Student: The target is an HMA2 domain-containing protein from Treponema sp.

Target sequence: MNISSFFPGRIRIRDEVLKDAEISGALRAAIESHEAIKNIDHNLRTGSVLIEYYVSKLPVEKLLTFQKELMELQQLCEHYNGKDKSAILKKIGELKEKLAL

Starting nanobody, numbered sequentially along the chain: QVQLVETGGGLVQTGGSLRLSCKASGRLSSNSDSGWFRQAPGKERDFVAKISSSGSDTTYADSVKGRFTISRDNASNMVYLLMNNLKPEDTAVYYCAAWEVDSKGGEIFLQDVYWGQGTQVTVSS

Tutor: All structures and binding effects here are computed predictions, with no laboratory measurement behind them.

Student: Binder Phe109 touches target Ser5, and binder Leu110 touches target Ser4, Gln67, Leu70 and Met71. With Phe109 to Val and Leu110 to Phe, would the complex be more or less stable?

Tutor: Less stable, by prediction, so the starting design remains the incumbent, our best so far. Phe110 keeps backbone hydrogen bonds to target Ser4 and Gln67, and trades Met71 for Phe6 and Leu63. Its rigid ring may fit poorly, or Val109 may be responsible.

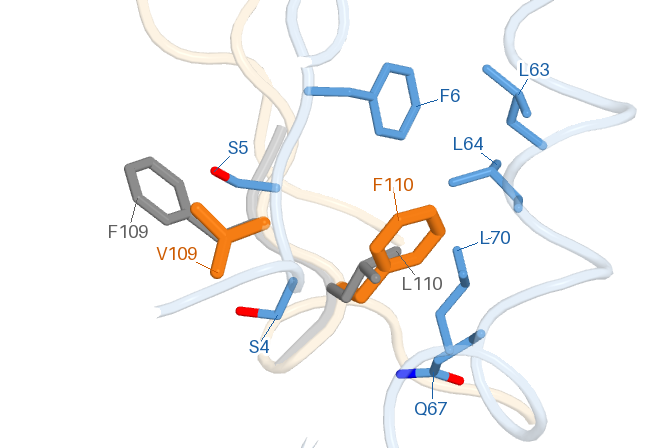
Leu110 to Phe and Phe109 to Val, with old side chains gray, new ones orange, and target residues including Ser5, Phe6 and Leu63 blue. The close-ups each come from a single predicted structure, whose polar contacts are dashed; a bond that most other predictions lack is treated as absent in the text.

Student: Binder Gly105 grazes target Phe7. Is binding lost with Gly105 to Ser and Leu110 to Met?

Tutor: No, predicted binding is gained, and both mutations carry forward. Ser105 rests against target Phe7, while Met110 reaches the same residues as Phe110. Flexible methionine may fit that largely hydrophobic patch better, though either mutation could supply the gain.

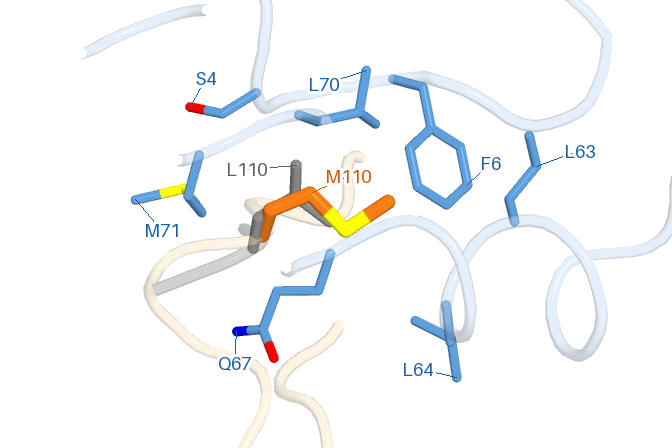
Leu110 to Met, among target residues including Phe6, Leu63 and Leu70.

Student: Binder Glu107 hydrogen-bonds to target Ser5 and touches Phe7. Judge the variant with Glu107 to Pro and Phe109 to Ile: does binding drop?

Tutor: Yes, it is predicted to drop sharply. No reliable pose emerges, so there are no contacts to interpret. Proline may distort this binding loop, CDR3.

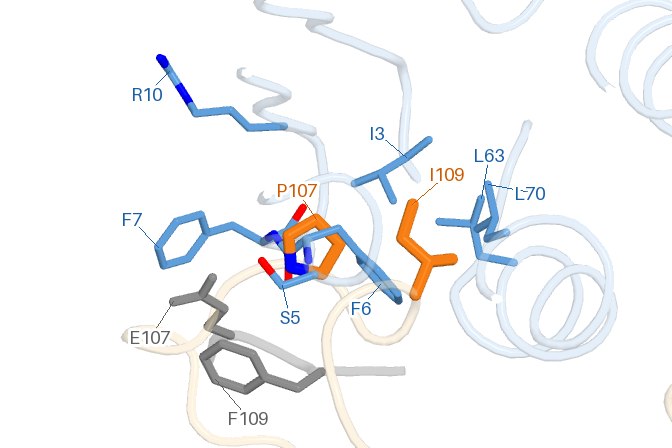
Glu107 to Pro and Phe109 to Ile, laid onto the earlier design's pose near target Ser5, Phe6 and Phe7.

Student: Binder Thr59 has no lasting target contact, while binder Ser105 touches target Phe7. Could you check whether Thr59 to Ser with Ser105 to His makes a stronger partner than the incumbent?

Tutor: No, a weaker one is predicted. His105 still meets target Phe7, and Ser59 gains no partner, so the contacts don't explain it.

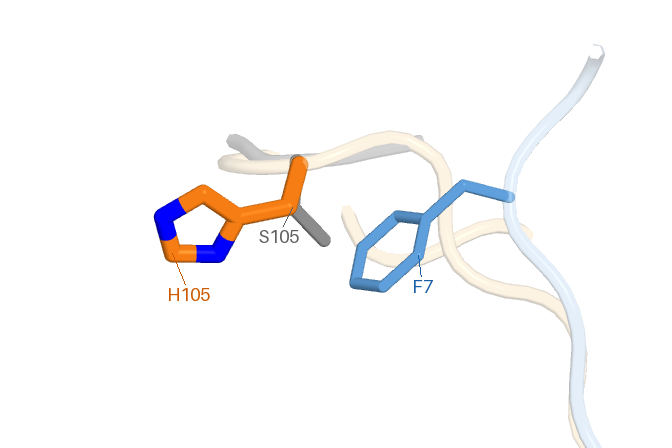
Ser105 to His, beside target Phe7.

Student: Binder Ile108 touches target Val60 and Phe6, sharing a backbone hydrogen bond with the latter. Would Thr59 to Gly and Ile108 to Leu make the complex more or less stable?

Tutor: About equally stable in the model, so neither is kept. Leu108 retains that bond and lies against target Val60, Leu63 and Leu64, perhaps exchanging one hydrophobic fit for a comparable one.

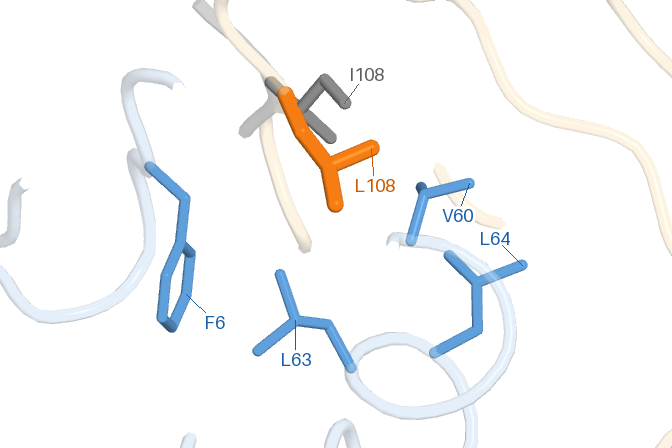
Ile108 to Leu, with target Phe6, Val60, Leu63 and Leu64.

Student: Binder Val113 sits against target Leu64 and Gln67, its backbone bonding to Gln67. Is binding lost with Phe109 to Tyr and Val113 to Asn?

Tutor: Yes, predicted binding declines steeply. Tyr109 still touches target Ser5, but Asn113 disengages, and binder Glu44 ends up near the like-charged target Glu69. Polar asparagine probably suits the leucine surface poorly, though its effect isn't isolated.

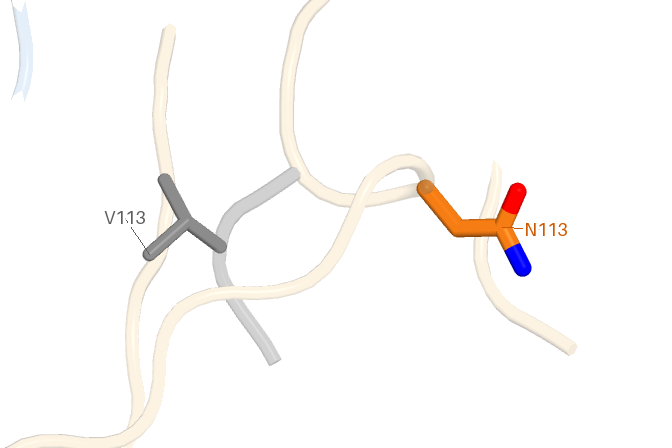
Val113 to Asn, with the old binder laid onto the new pose and no target residue close enough to draw.

Student: Binder Lys50 forms a salt bridge with target Glu61. Judge Lys50 to Tyr with Phe109 to Thr: does binding drop?

Tutor: Yes, modelled binding drops greatly, and the pose becomes uncertain. Tyrosine cannot replace lysine's positive charge, which is a plausible cause, but Thr109 may contribute.

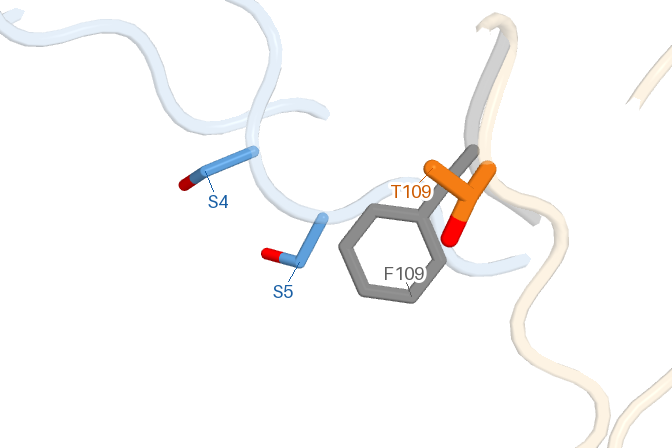
Phe109 to Thr, near target Ser4 and Ser5.

Student: The incumbent still has Ile108 on target Phe6 and Val60, and its Phe109 on target Ser5. Does Ile108 to Leu with Phe109 to Arg give a stronger partner?

Tutor: Yes, a stronger one by prediction, and it becomes the incumbent. Leu108 keeps its backbone bond and meets target Leu64, while Arg109 only brushes target Ser4 and Ser5. Binder Phe37, Trp99 and Met110 gain target Leu64, Val60 and Met71, respectively, so the pair may help the whole interface settle.

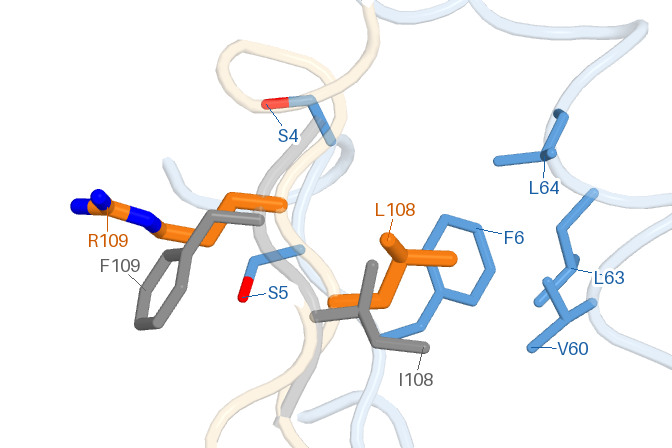
Ile108 to Leu and Phe109 to Arg, near target Ser4, Ser5, Phe6 and Leu64.

Student: Binder Ser105 touches target Phe7, and binder Leu108 bonds to target Phe6. With Ser105 to Tyr and Leu108 to Pro, would the complex be more or less stable?

Tutor: Far less stable, as computed. Tyr105 touches target Phe6 and Phe7, and Pro108 touches target Val60 and Leu64, but the backbone bond disappears, as does binder Glu107's bond to target Ser5. Proline lacks a backbone amide hydrogen, which probably disrupts this pairing.

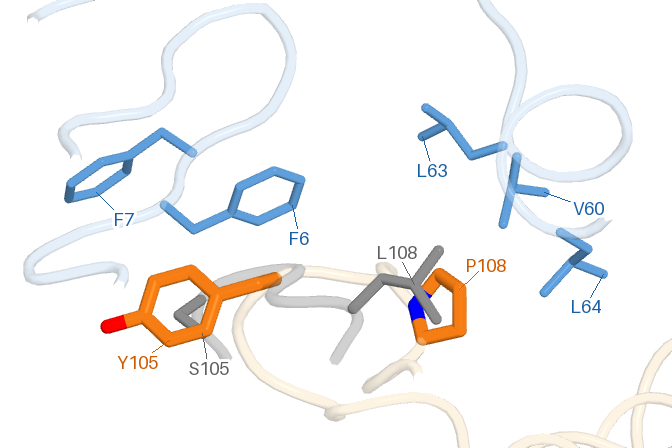
Leu108 to Pro and Ser105 to Tyr, near target Phe6, Phe7, Val60 and Leu64.

Student: Binder Gly106 skims target Phe6, Phe7 and Pro8, while binder Glu107 bonds to target Ser5. Is binding lost with Gly106 to Ser and Glu107 to Asp?

Tutor: Yes, it is expected to decline. Both new residues make only faint contact, the bond is gone, and binder Ser105 leaves target Phe7. Aspartate may be too short to reach.

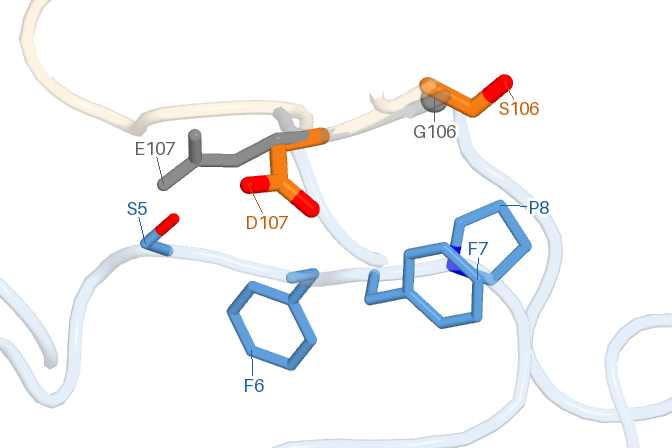
Glu107 to Asp and Gly106 to Ser, along target Ser5 through Pro8.

Student: Binder Gln111 grazes target Met71, and binder Val113 covers target Leu64 and Gln67. Judge Gln111 to Val with Val113 to Ser: does binding drop?

Tutor: Yes, it drops in the prediction. Val111 settles against target Met71, but Ser113 keeps only the backbone bond to target Gln67. Together with the asparagine variant, this suggests that position 113 needs a hydrophobic side chain.

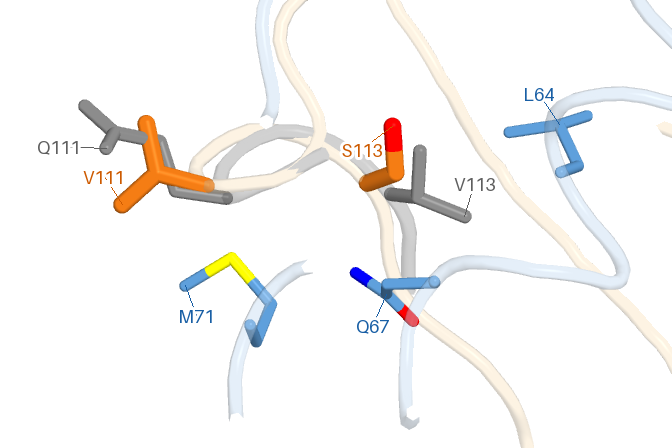
Val113 to Ser and Gln111 to Val, with target Leu64, Gln67 and Met71.

Student: Back at binder Gly106 and Glu107, which lie along target Ser5 through Pro8, could you check whether Gly106 to Ala with Glu107 to Arg gives a stronger partner?

Tutor: No, an equivalent one is predicted, so the incumbent stays. Ala106 meets target Pro8, and Arg107 keeps target Phe7 but loses the Ser5 bond. The added packing may offset that loss.

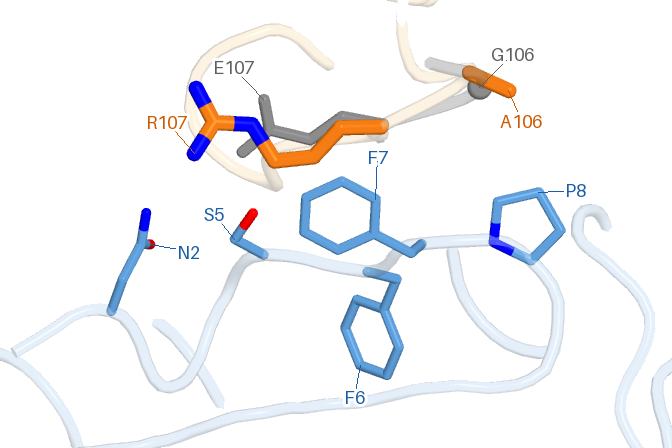
Glu107 to Arg and Gly106 to Ala, near target Ser5, Phe7 and Pro8.

Student: Binder Glu107 holds target Ser5 and Phe7, and binder Gln111 hardly reaches target Met71. Would Glu107 to Tyr and Gln111 to Met make the complex more or less stable?

Tutor: Less stable, in the model. Tyr107 keeps the hydrogen bond and lies against target Ser5, Phe6 and Phe7, while Met111 stays marginal. These contacts leave the decline unexplained.

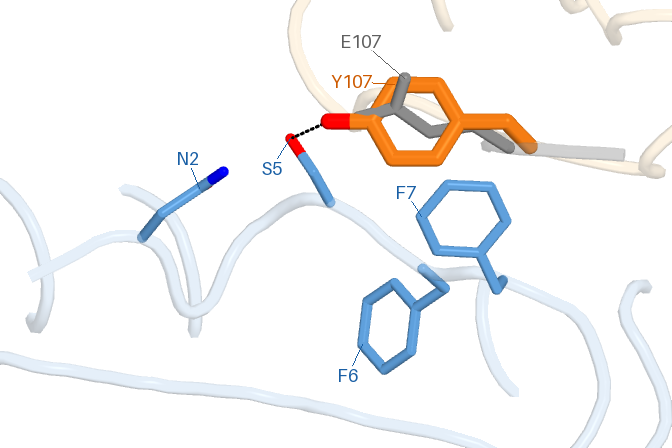
Glu107 to Tyr, with target Asn2, Ser5, Phe6 and Phe7.

Student: Binder Ser105 and Glu107 both touch target Phe7. Is binding lost with Ser105 to Gly and Glu107 to Asp?

Tutor: Yes, computed binding declines. Both residues now only skim target Phe7, and the Ser5 bond is lost, again suggesting too little reach.

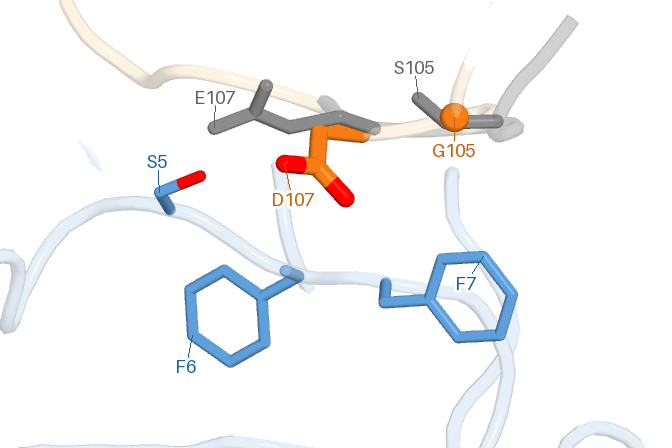
Glu107 to Asp and Ser105 to Gly, with target Ser5, Phe6 and Phe7.

Student: Binder Leu108 rests on target Leu64, and binder Arg109 brushes target Ser4 and Ser5. Judge Leu108 to Ile with Arg109 to Pro: does binding drop?

Tutor: Yes, the predicted drop is large. Ile108 returns to target Phe6 and Val60, Pro109 makes no lasting contact, and binder Phe37, Trp99 and Ser105 lose packing. Earlier incumbents tolerate Ile108, so backbone strain from proline seems the likelier cause.

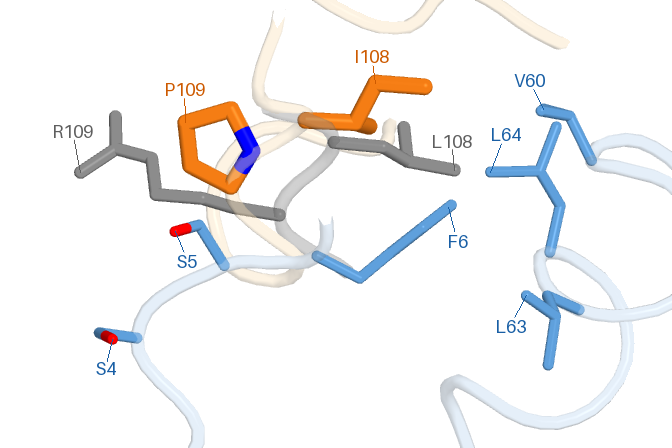
Leu108 to Ile and Arg109 to Pro, near target Ser5, Phe6, Val60 and Leu64.

Student: Binder Ser105 meets target Phe7, and binder Gly106 lightly touches the same loop. Does Ser105 to Asn with Gly106 to Asn give a stronger partner?

Tutor: No, an equivalent one by prediction, so neither is kept. Asn105 retains target Phe7 and Asn106 meets target Pro8, while binder Met110 loses target Leu63. The changes may cancel.

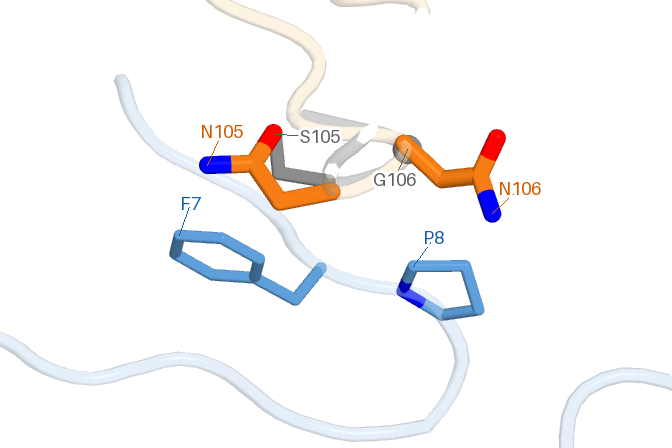
Gly106 to Asn and Ser105 to Asn, beside target Phe7 and Pro8.

Student: Which design is best overall?

Tutor: The one carrying Gly105 to Ser, Ile108 to Leu, Phe109 to Arg and Leu110 to Met, which is predicted to bind far better than the start.

Its sequence: QVQLVETGGGLVQTGGSLRLSCKASGRLSSNSDSGWFRQAPGKERDFVAKISSSGSDTTYADSVKGRFTISRDNASNMVYLLMNNLKPEDTAVYYCAAWEVDSKSGELRMQDVYWGQGTQVTVSS

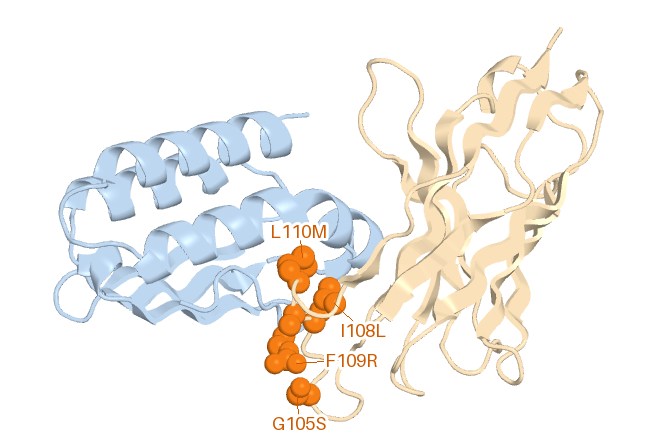
The whole final complex, target pale blue and binder pale orange, with side chains that differ from the start as orange spheres.

Student: What does this target want from a binder?

Tutor: The predictions favor a CDR3 whose backbone, at positions 108 and 110, pairs with target Phe6 and Ser4. They also favor aliphatic side chains against the target's helical surface: binder Leu108 and Val113 on target Leu64, and a flexible Met110 among target Phe6, Leu63, Leu70 and Met71. At the binder's edge, Ser105, Glu107 and Arg109 do well, although variants containing Asn105 or Arg107 keep pace.

Around that core, binder aromatics Phe37, Phe47, Trp99 and Trp115 cover the helical surface, and binder Lys50 and Glu44 form salt bridges with target Glu61 and Lys98. Of these binder residues, only Lys50 is ever varied.

The predictions argue against proline at binder positions 107 to 109, aspartate at 107, small polar residues at 113 and removing the charge at 50. Every variant pairs two mutations, so each of these preferences remains an inference.